# Nanobody substitutions at a helical patch of agmatinase

The nanobody covered a largely helical patch of agmatinase, where charged glutamates and arginines lay beside the nonpolar side chains of a methionine and a phenylalanine. All structures and binding effects described here were predicted by computer, and none was measured.

Target sequence: MRKISLLGIPHDDNSSYMRGPAEAPAHIRRELHCDAYSMWSETGSDLGAEGRLIDHGDIQFASETDPWDLIEQRVASALASGDPLICLGGDHAITHPIMRAVRSRHPRLTILHIDAHPDIYHSYQDNMRSHTSSFARIMEERLTDRLIQVGLRTINDHHREQFKRFGVEVIEADRFEENLQLDITTPIYLSMDIDGLDPAYAPGVSHREPGGLSTRQVINLLHNIKQPIVAADIVEYNPRCDVSNLTALVAAKLLKEIGGMMLKTAGE

Starting nanobody: QVQLQESGGGLVQAGGSLRLSCAASGNISSDYTMGWYRQAPGKEREFVAGIYQDSTTYADSVKGRFTISRDNAKNTVYLQMNSLKPEDTAVYYCAAWNYPRREDYWGQGTQVTVSS

The predicted pose of the binder on its target:
């Protein structure tokens, strides 16, 4: 039976506006395991089957160790089994050290990034580790071959310069089509920023940007993936901004759908 | 077609300095990133530093100790390595890459050995 690793990364020190995403892993796990909800993906996989989901817990951050080193080490450890990994953030800055570990195992790789924001500023307020700059660091260190960003609706001229520099493939929110087919021929890293969804579906985020994707649109995009998803993150859920745990529930649903696709694209 | 040739490697005592050079032959334009990678025995090749126009990026392990620079007139990129540690011992590779063109060029490497 194929397994899926789960790792919590409760780190939000590099958020530019409002902290709170560090609290997300606990809230997502609560909704994931709630008796009211199915553990089955829409693709027919039982994420609740005994031994299916291997939860590695949350990273414990100590002041002596650089958080980036600790994230990289724990992600590398979780990947050692060869099982696909879902990381629960945290703000989006964590994707950078995650990719250092993932890339070392995958010399051919495409990042599929779902977000309202490109997160590709060179720096923000002199912070090169800002959650607004994670993908600039990733591309500078060559941690992926391709970067595809879907759902963007906050693009400015600096972003357009970065897209040109890094050859970023962009599907803006206003050009998104329900049955979008992506021509990907490599393994995939999926970065799911929950604020890529419209605030009507996912209000629990620090940076609400109306005009976004519905939960159905995101799930349908995931279901169109044909290449293996080797690892993923779900980031930027902020429980402090949530309404009646709606966003926690959306994140838990997306976790199950991502896990289902990890199993399906591996041939299960 | 681009060819890259590294020079300046050698043996140096811990705490010392060394300057690597990478001369590019062929048609390199300003839209290429040039940089350095290193590989210690038994380890994976790792990023050290990159330069794109005036923008520089450094691996955390070398930040503050290494400086990358580019002389466009000489079509050459440099890596100034200060405060060297035994952990910096590796083969250093020059690289040039361009994401939109899907181009990736590597030099043959130069050995740097830092003795304690």
């Amino acid at each position: 039976m194929r397994k899926i690793s789960l790792l919590g990364i409760p780190h939000d020190d590099n958020s530019s506006y409002m902290r709170g995403p560090a609290e997300a892993p606990a809230h997502i796990r609560r909704e994931l395991h709630c008796d009211a909800y199915s553990m089955w993906s829409e693709t027919g996989s039982d994420l609740g089957a005994e031994g299916r989901l291997i939860d590695h817990g949350d990273i414990q951050f100590a002041s002596e160790t650089d958080p980036w080193d600790l994230i990289e080490q724990r992600v590398a450890s979780a990947l050692a089994s060869g099982d696909p990994l879902i990381c629960l953030g945290g703000d989006h800055a964590i994707t950078h050290p995650i990719m250092r570990a993932v890339r070392s195992r995958h010399p051919r790789l495409t990042i599929l990034h779902i977000d309202a924001h490109p997160d590709i500023y060179h720096s923000y307020q002199d912070n090169m580790r800002s959650h607004t700059s994670s993908f600039a660091r990733i591309m500078e260190e060559r941690l992926t071959d391709r970067l595809i960003q879907v759902g963007l609706r906050t693009i400015n001229d600096h972003h357009r310069e970065q897209f040109k520099r890094f050859g970023v493939e962009v599907i803006e929110a206003d050009r998104f089509e329900e049955n979008l087919q992506l021509d990907i021929t490599t393994p995939i890293y999926l970065s799911m920023d929950i604020d890529g969804l419209d605030p009507a579906y996912a209000p629990g985020v620090s940076h609400r940007e109306p005009g976004g994707l519905s939960t159905r649109q995101v799930i349908n995009l995931l279901h169109n993936i044909k290449q293996p998803i080797v690892a993923a993150d779900i980031v930027e859920y902020n429980p402090r901004c949530d309404v009646s745990n709606l966003t926690a529930l959306v994140a838990a649903k997306l976790l199950k759908e991502i896990g289902g696709m990890m199993l399906k694209t591996a041939g299960e | 077609q681009v060819q890259l040739q590294e020079s300046g490697g050698g043996l140096v005592q811990a705490g010392g300095s060394l300057r690597l050079s990478c001369a590019a032959s062929g048609n390199i334009s300003s839209d290429y990133t040039m940089g350095w990678y290193r590989q210690a025995p038994g380890k994976e090749r790792e990023f050290v530093a990159g330069i794109y126009q005036d923008s520089t990026t450094y691996a955390d392990s070398v930040k503050g100790r290494f400086t990358i620079s580019r002389d466009n007139a000489k079509n050459t990129v440099y890596l100034q390595m200060n405060s060297l540690k035994p952990e910096d011992t590796a083969v250093y590779y020059c690289a040039a890459w361009n994401y939109p063109r899907r181009e990736d060029y590597w030099g043959q490497g130069t050995q740097v050995t830092v003795s304690s």

Residues are numbered sequentially along each chain, not by an antibody scheme. Each round was compared with the working design, meaning the best-ranked sequence up to that point.

## 1. Y52P

Binder Tyr52, in CDR2, lay against target Arg165. With proline in its place, the design ranked far worse, and the starting sequence remained the working design.

Pro52 touched target Glu140 instead. Binder Thr57 lost its hydrogen bond to that glutamate, and although framework residues gained contacts, binder Asp60 came near the like-charged target Asp69. An aromatic ring offers arginine a broad face to rest on, so removing it probably cost an anchor. Proline may also have strained the loop.

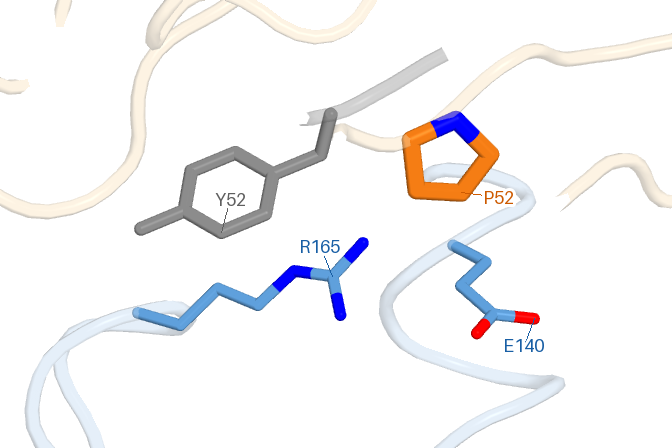
Y52P near target Glu140 and Arg165, with the old side chain in gray, the new one in orange and target residues in blue. The close-ups each come from a single predicted structure, whose polar contacts are dashed; the description keeps to bonds found in a majority of the models.

## 2. S55R

Ser55, also in CDR2, only grazed target His122 and Arg165. Predicted affinity rose when it became arginine, and S55R entered the working design.

Arg55 rested on target His122, formed a salt bridge with Glu161 and hydrogen-bonded to Gln162. The longer side chain reached partners that serine could not, which apparently outweighed having the positive target Arg165 close by.

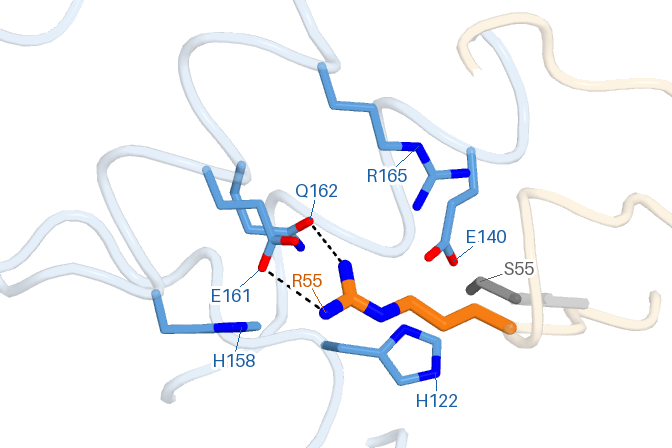
S55R among target residues including His122, Glu161, Gln162 and Arg165.

## 3. Y99S

In CDR3, Tyr99 contacted target Met139 and Phe166 and made a hydrogen bond to the Met139 backbone. Serine here was strongly disfavored by the calculation and was dropped.

Ser99 kept only the Phe166 contact, which binder Pro100 now shared. Serine may have been a poor fit because it put a polar hydroxyl beside a nonpolar ring, with no hydrogen bond to the target in return.

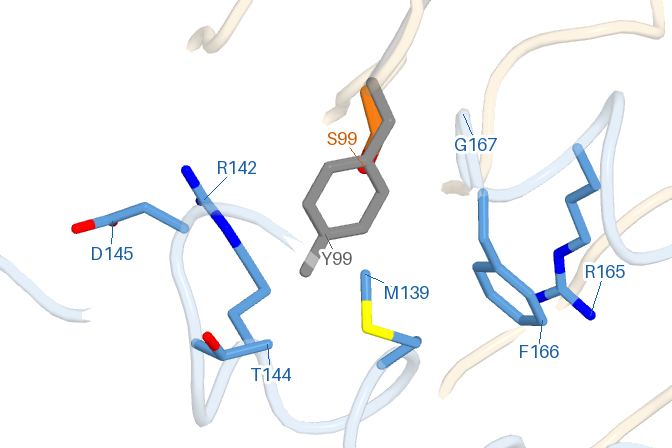
Y99S with nearby target residues, including Met139 and Phe166.

## 4. Y99W

The same tyrosine, with its two nonpolar contacts and its bond to the target backbone, was next replaced by tryptophan. The predicted effect was negative, so Tyr99 stayed.

Trp99 still lay against target Met139 and Phe166, but the hydrogen bond was gone. The larger ring seemingly offered nothing to make up for it.

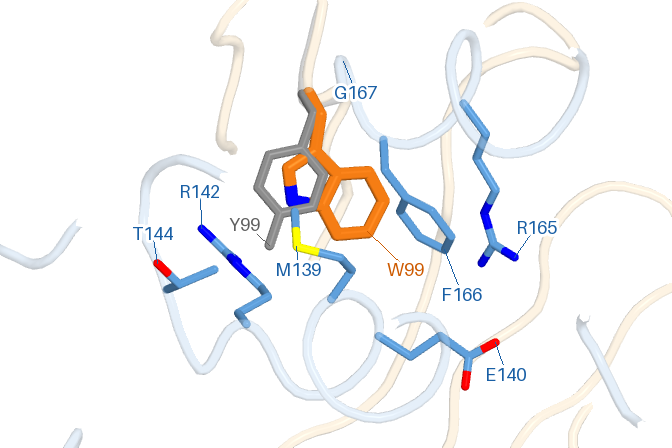
Y99W beside target Met139, Arg142 and Phe166.

## 5. Y99F

Phenylalanine kept the ring that Tyr99 set against target Met139 and Phe166 while removing its hydroxyl. This variant ranked worse and was set aside.

Phe99 held both contacts and added target Arg142, but made no hydrogen bond. Together with the tryptophan result, this suggested that a bulky ring here was more useful when it could also bond to the Met139 backbone.

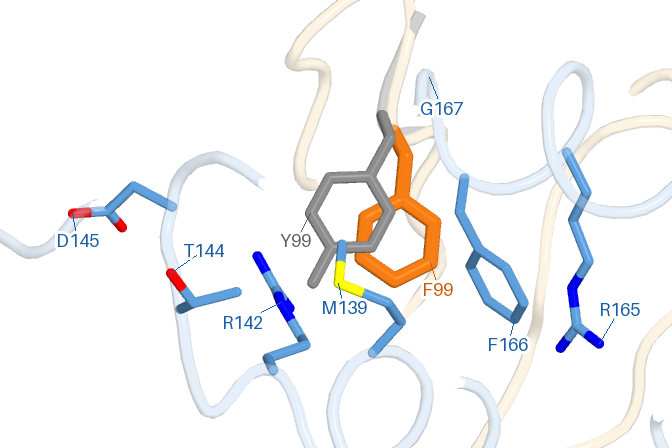
Y99F and its target neighbors, including Met139, Arg142 and Phe166.

## 6. Y99A

Alanine removed both the ring and the hydroxyl with which Tyr99 engaged target Met139 and Phe166. The calculation favored this substitution, and it joined S55R in the working design.

Ala99 touched only Phe166, but contacts shifted elsewhere. Binder Thr33 gained a hydrogen bond to target Arg165, and framework Tyr37 gained bonds to target Arg142 and the Glu140 backbone. Meanwhile, binder Asp60 lost its salt bridge with target Arg100, and binder Pro100 left Arg165.

A small nonpolar residue may have let the nanobody settle into a better fit. Serine is also small but produced none of these new bonds, perhaps because of its polarity, although the contacts did not fully explain the gap.

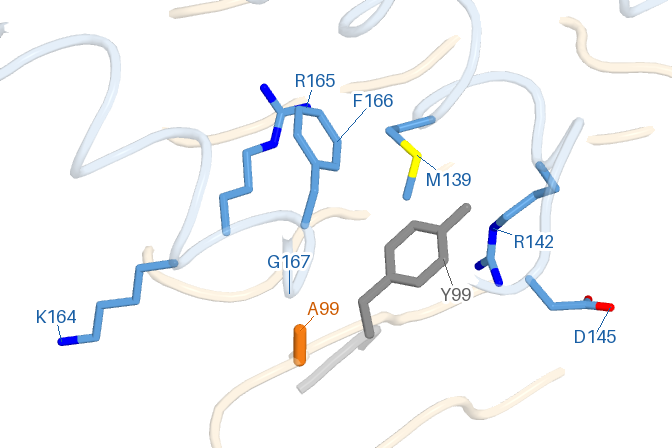
Y99A with target residues including Met139, Arg142, Arg165 and Phe166.

## 7. D54T

Asp54, in CDR2, had no persistent contact with the target. Changing it to threonine left the ranking essentially unchanged, and aspartate was retained.

Thr54 found no steady partner either, which probably explained why removing the charge mattered so little.

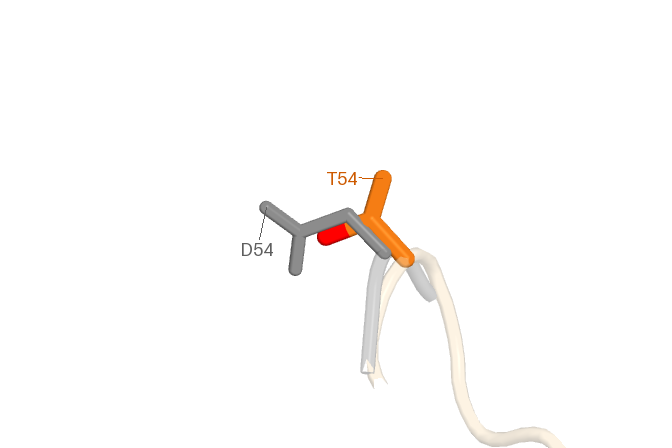
D54T, with no target residue near enough to be drawn.

## 8. W97V

Trp97, in CDR3, spanned target Met139, Arg142 and Phe166 in the working design. Predicted affinity fell sharply with valine, and the substitution was discarded.

The variant could not be placed reliably on the target, so its contacts were unknown. Valine is hydrophobic too, but was probably too short to cover two nonpolar side chains and an arginine as the indole had.

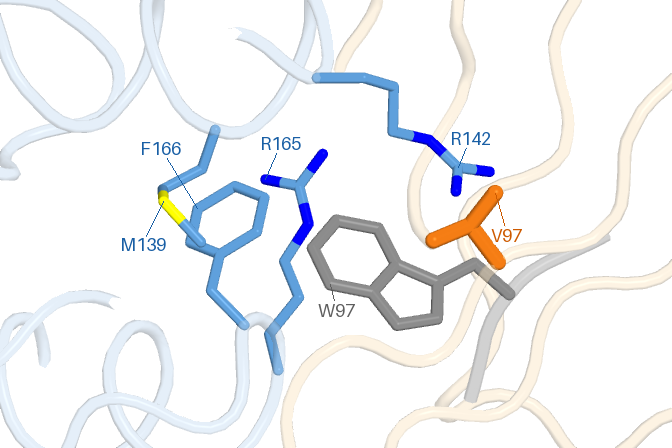
W97V laid onto the earlier design's pose, near target Met139, Arg142, Arg165 and Phe166.

## 9. S30D

Ser30, in CDR1, did not consistently touch the target. With aspartate there, the predicted effect was about neutral, and the working design stayed as it was.

Asp30 also made no lasting contact. The added charge was presumably too far from the target's arginines to be useful.

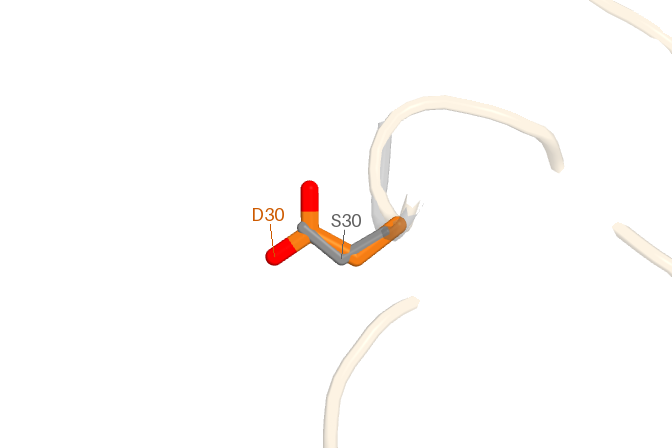
S30D, which had no target residue within drawing distance.

## 10. T57V

Thr57, in CDR2, sat against target Met128, Arg137 and Glu140 and hydrogen-bonded to the glutamate. Valine, which has nearly the same shape but a methyl in place of the hydroxyl, ranked far worse and was not kept.

Val57 touched only Glu140, without the hydrogen bond. Binder Tyr37 also lost its bond to the Glu140 backbone and its contacts with target Arg142. The threonine hydroxyl therefore appeared to help position the neighboring framework as well as pairing with the carboxylate.

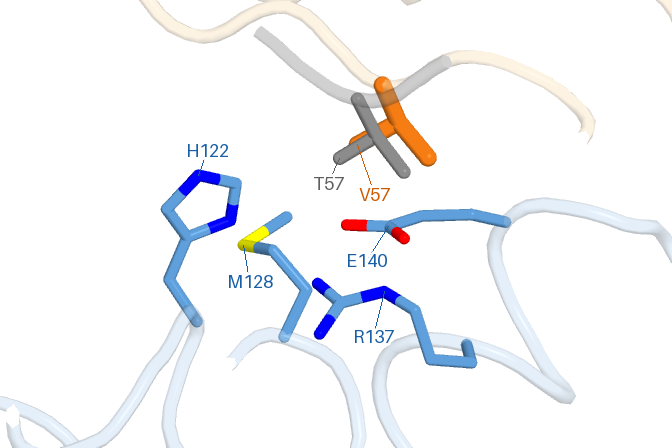
T57V near target His122, Met128, Arg137 and Glu140.

## 11. Y52A

Tyr52, still resting on target Arg165, was shortened to alanine. The predicted effect was strongly negative, and tyrosine remained.

No dependable binding pose emerged. Alanine lacks proline's backbone constraint, so the two results at this position pointed to the missing aromatic side chain as the likely common cause.

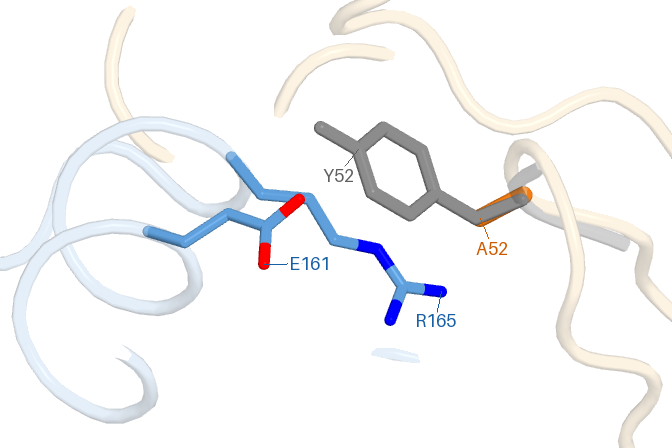
Y52A superimposed on the earlier design's pose, beside target Glu161 and Arg165.

## 12. D104N

Asp104, in CDR3, formed a salt bridge with target Arg142. Its neutral counterpart, asparagine, caused a large fall in predicted affinity and was rejected.

The variant's position on the target was too uncertain to assign contacts. Since asparagine preserves the size of aspartate and can still hydrogen-bond, the negative charge was probably what mattered.

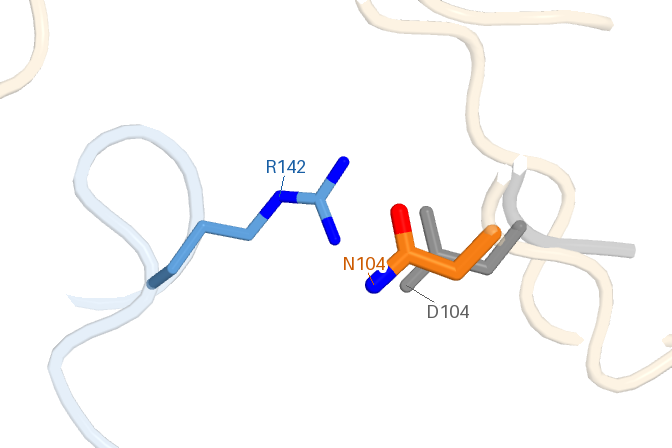
D104N placed on the earlier design's pose, next to target Arg142.

## 13. D104T

Threonine was then tried in place of Asp104, the salt-bridge partner of target Arg142. The calculation heavily disfavored it, so the working design kept aspartate.

Again, the complex could not be modelled with confidence. A second neutral polar residue had failed to stand in for the carboxylate, supporting the inference that Arg142 needed an opposite charge here.

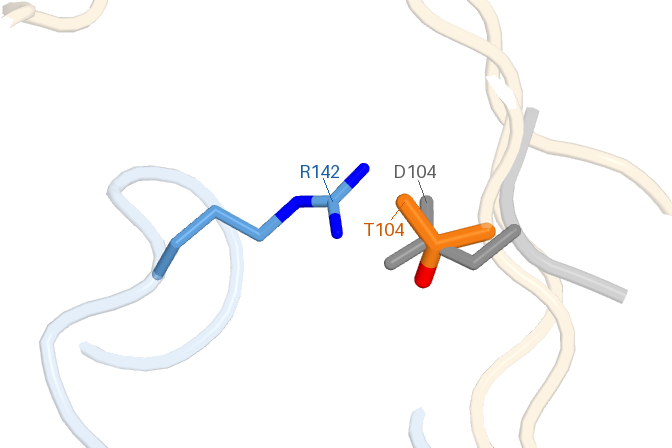
D104T overlaid on the earlier design's pose, with target Arg142.

## 14. T33N

Thr33, in CDR1, made a hydrogen bond to target Arg165. With asparagine, the design ranked better, and T33N was carried forward.

Asn33 bonded to both the side chain and the backbone of Arg165, while binder Trp97 lost contact with target Met139. An amide can donate and accept hydrogen bonds through separate atoms, and this double attachment likely accounted for the gain.

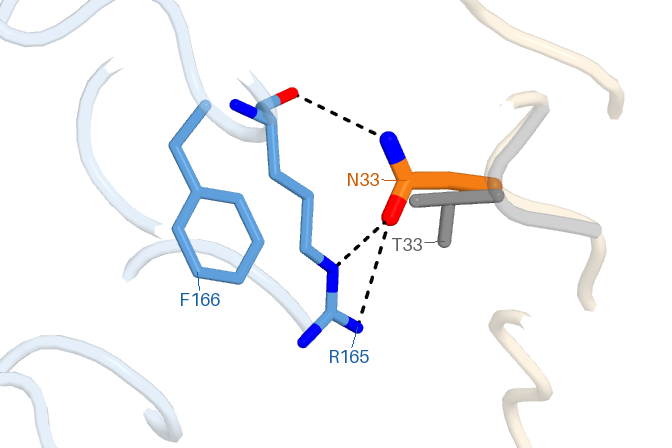
T33N beside target Arg165 and Phe166.

## The final design

The best design combined T33N, S55R and Y99A. It ranked far better than the starting nanobody, and its interface was predicted with confidence.

Final nanobody: QVQLQESGGGLVQAGGSLRLSCAASGNISSDYNMGWYRQAPGKEREFVAGIYQDRTTYADSVKGRFTISRDNAKNTVYLQMNSLKPEDTAVYYCAAWNAPRREDYWGQGTQVTVSS

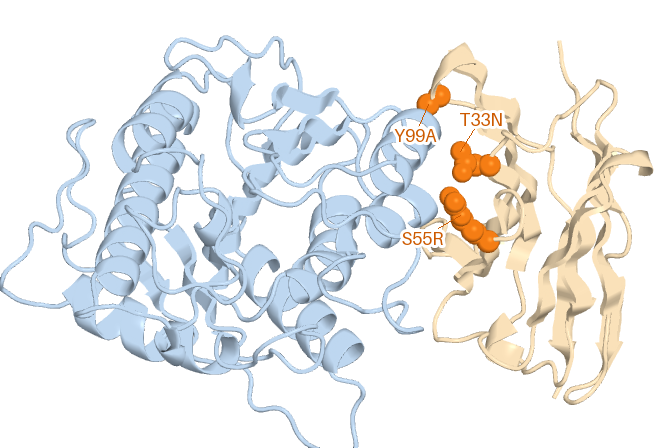
The whole final complex, with the target in pale blue, the binder in pale orange and the side chains that differ from the start as orange spheres.

## What the predictions favored on this target

Two target arginines organized much of the modelled interface. At Arg142, the predictions favored a negative charge at binder position 104 and a large aromatic residue at 97, which also covered target Phe166. Framework Tyr37 and Trp106 touched the same arginine, though neither was varied. At Arg165, they favored tyrosine at binder position 52 and a hydrogen-bonding amide at 33.

The target's glutamates called for polar partners: a hydroxyl at binder position 57 for Glu140, and a long, positive side chain at 55 to reach Glu161 and Gln162. At binder position 99, beside target Phe166, small nonpolar alanine ranked above serine and all three aromatics tested. Positions 30 and 54 made no steady contacts and tolerated the one substitution each received.

The calculations argued most strongly against neutralizing binder Asp104, removing the rings of Tyr52 or Trp97, losing the Thr57 hydroxyl, or placing serine at position 99.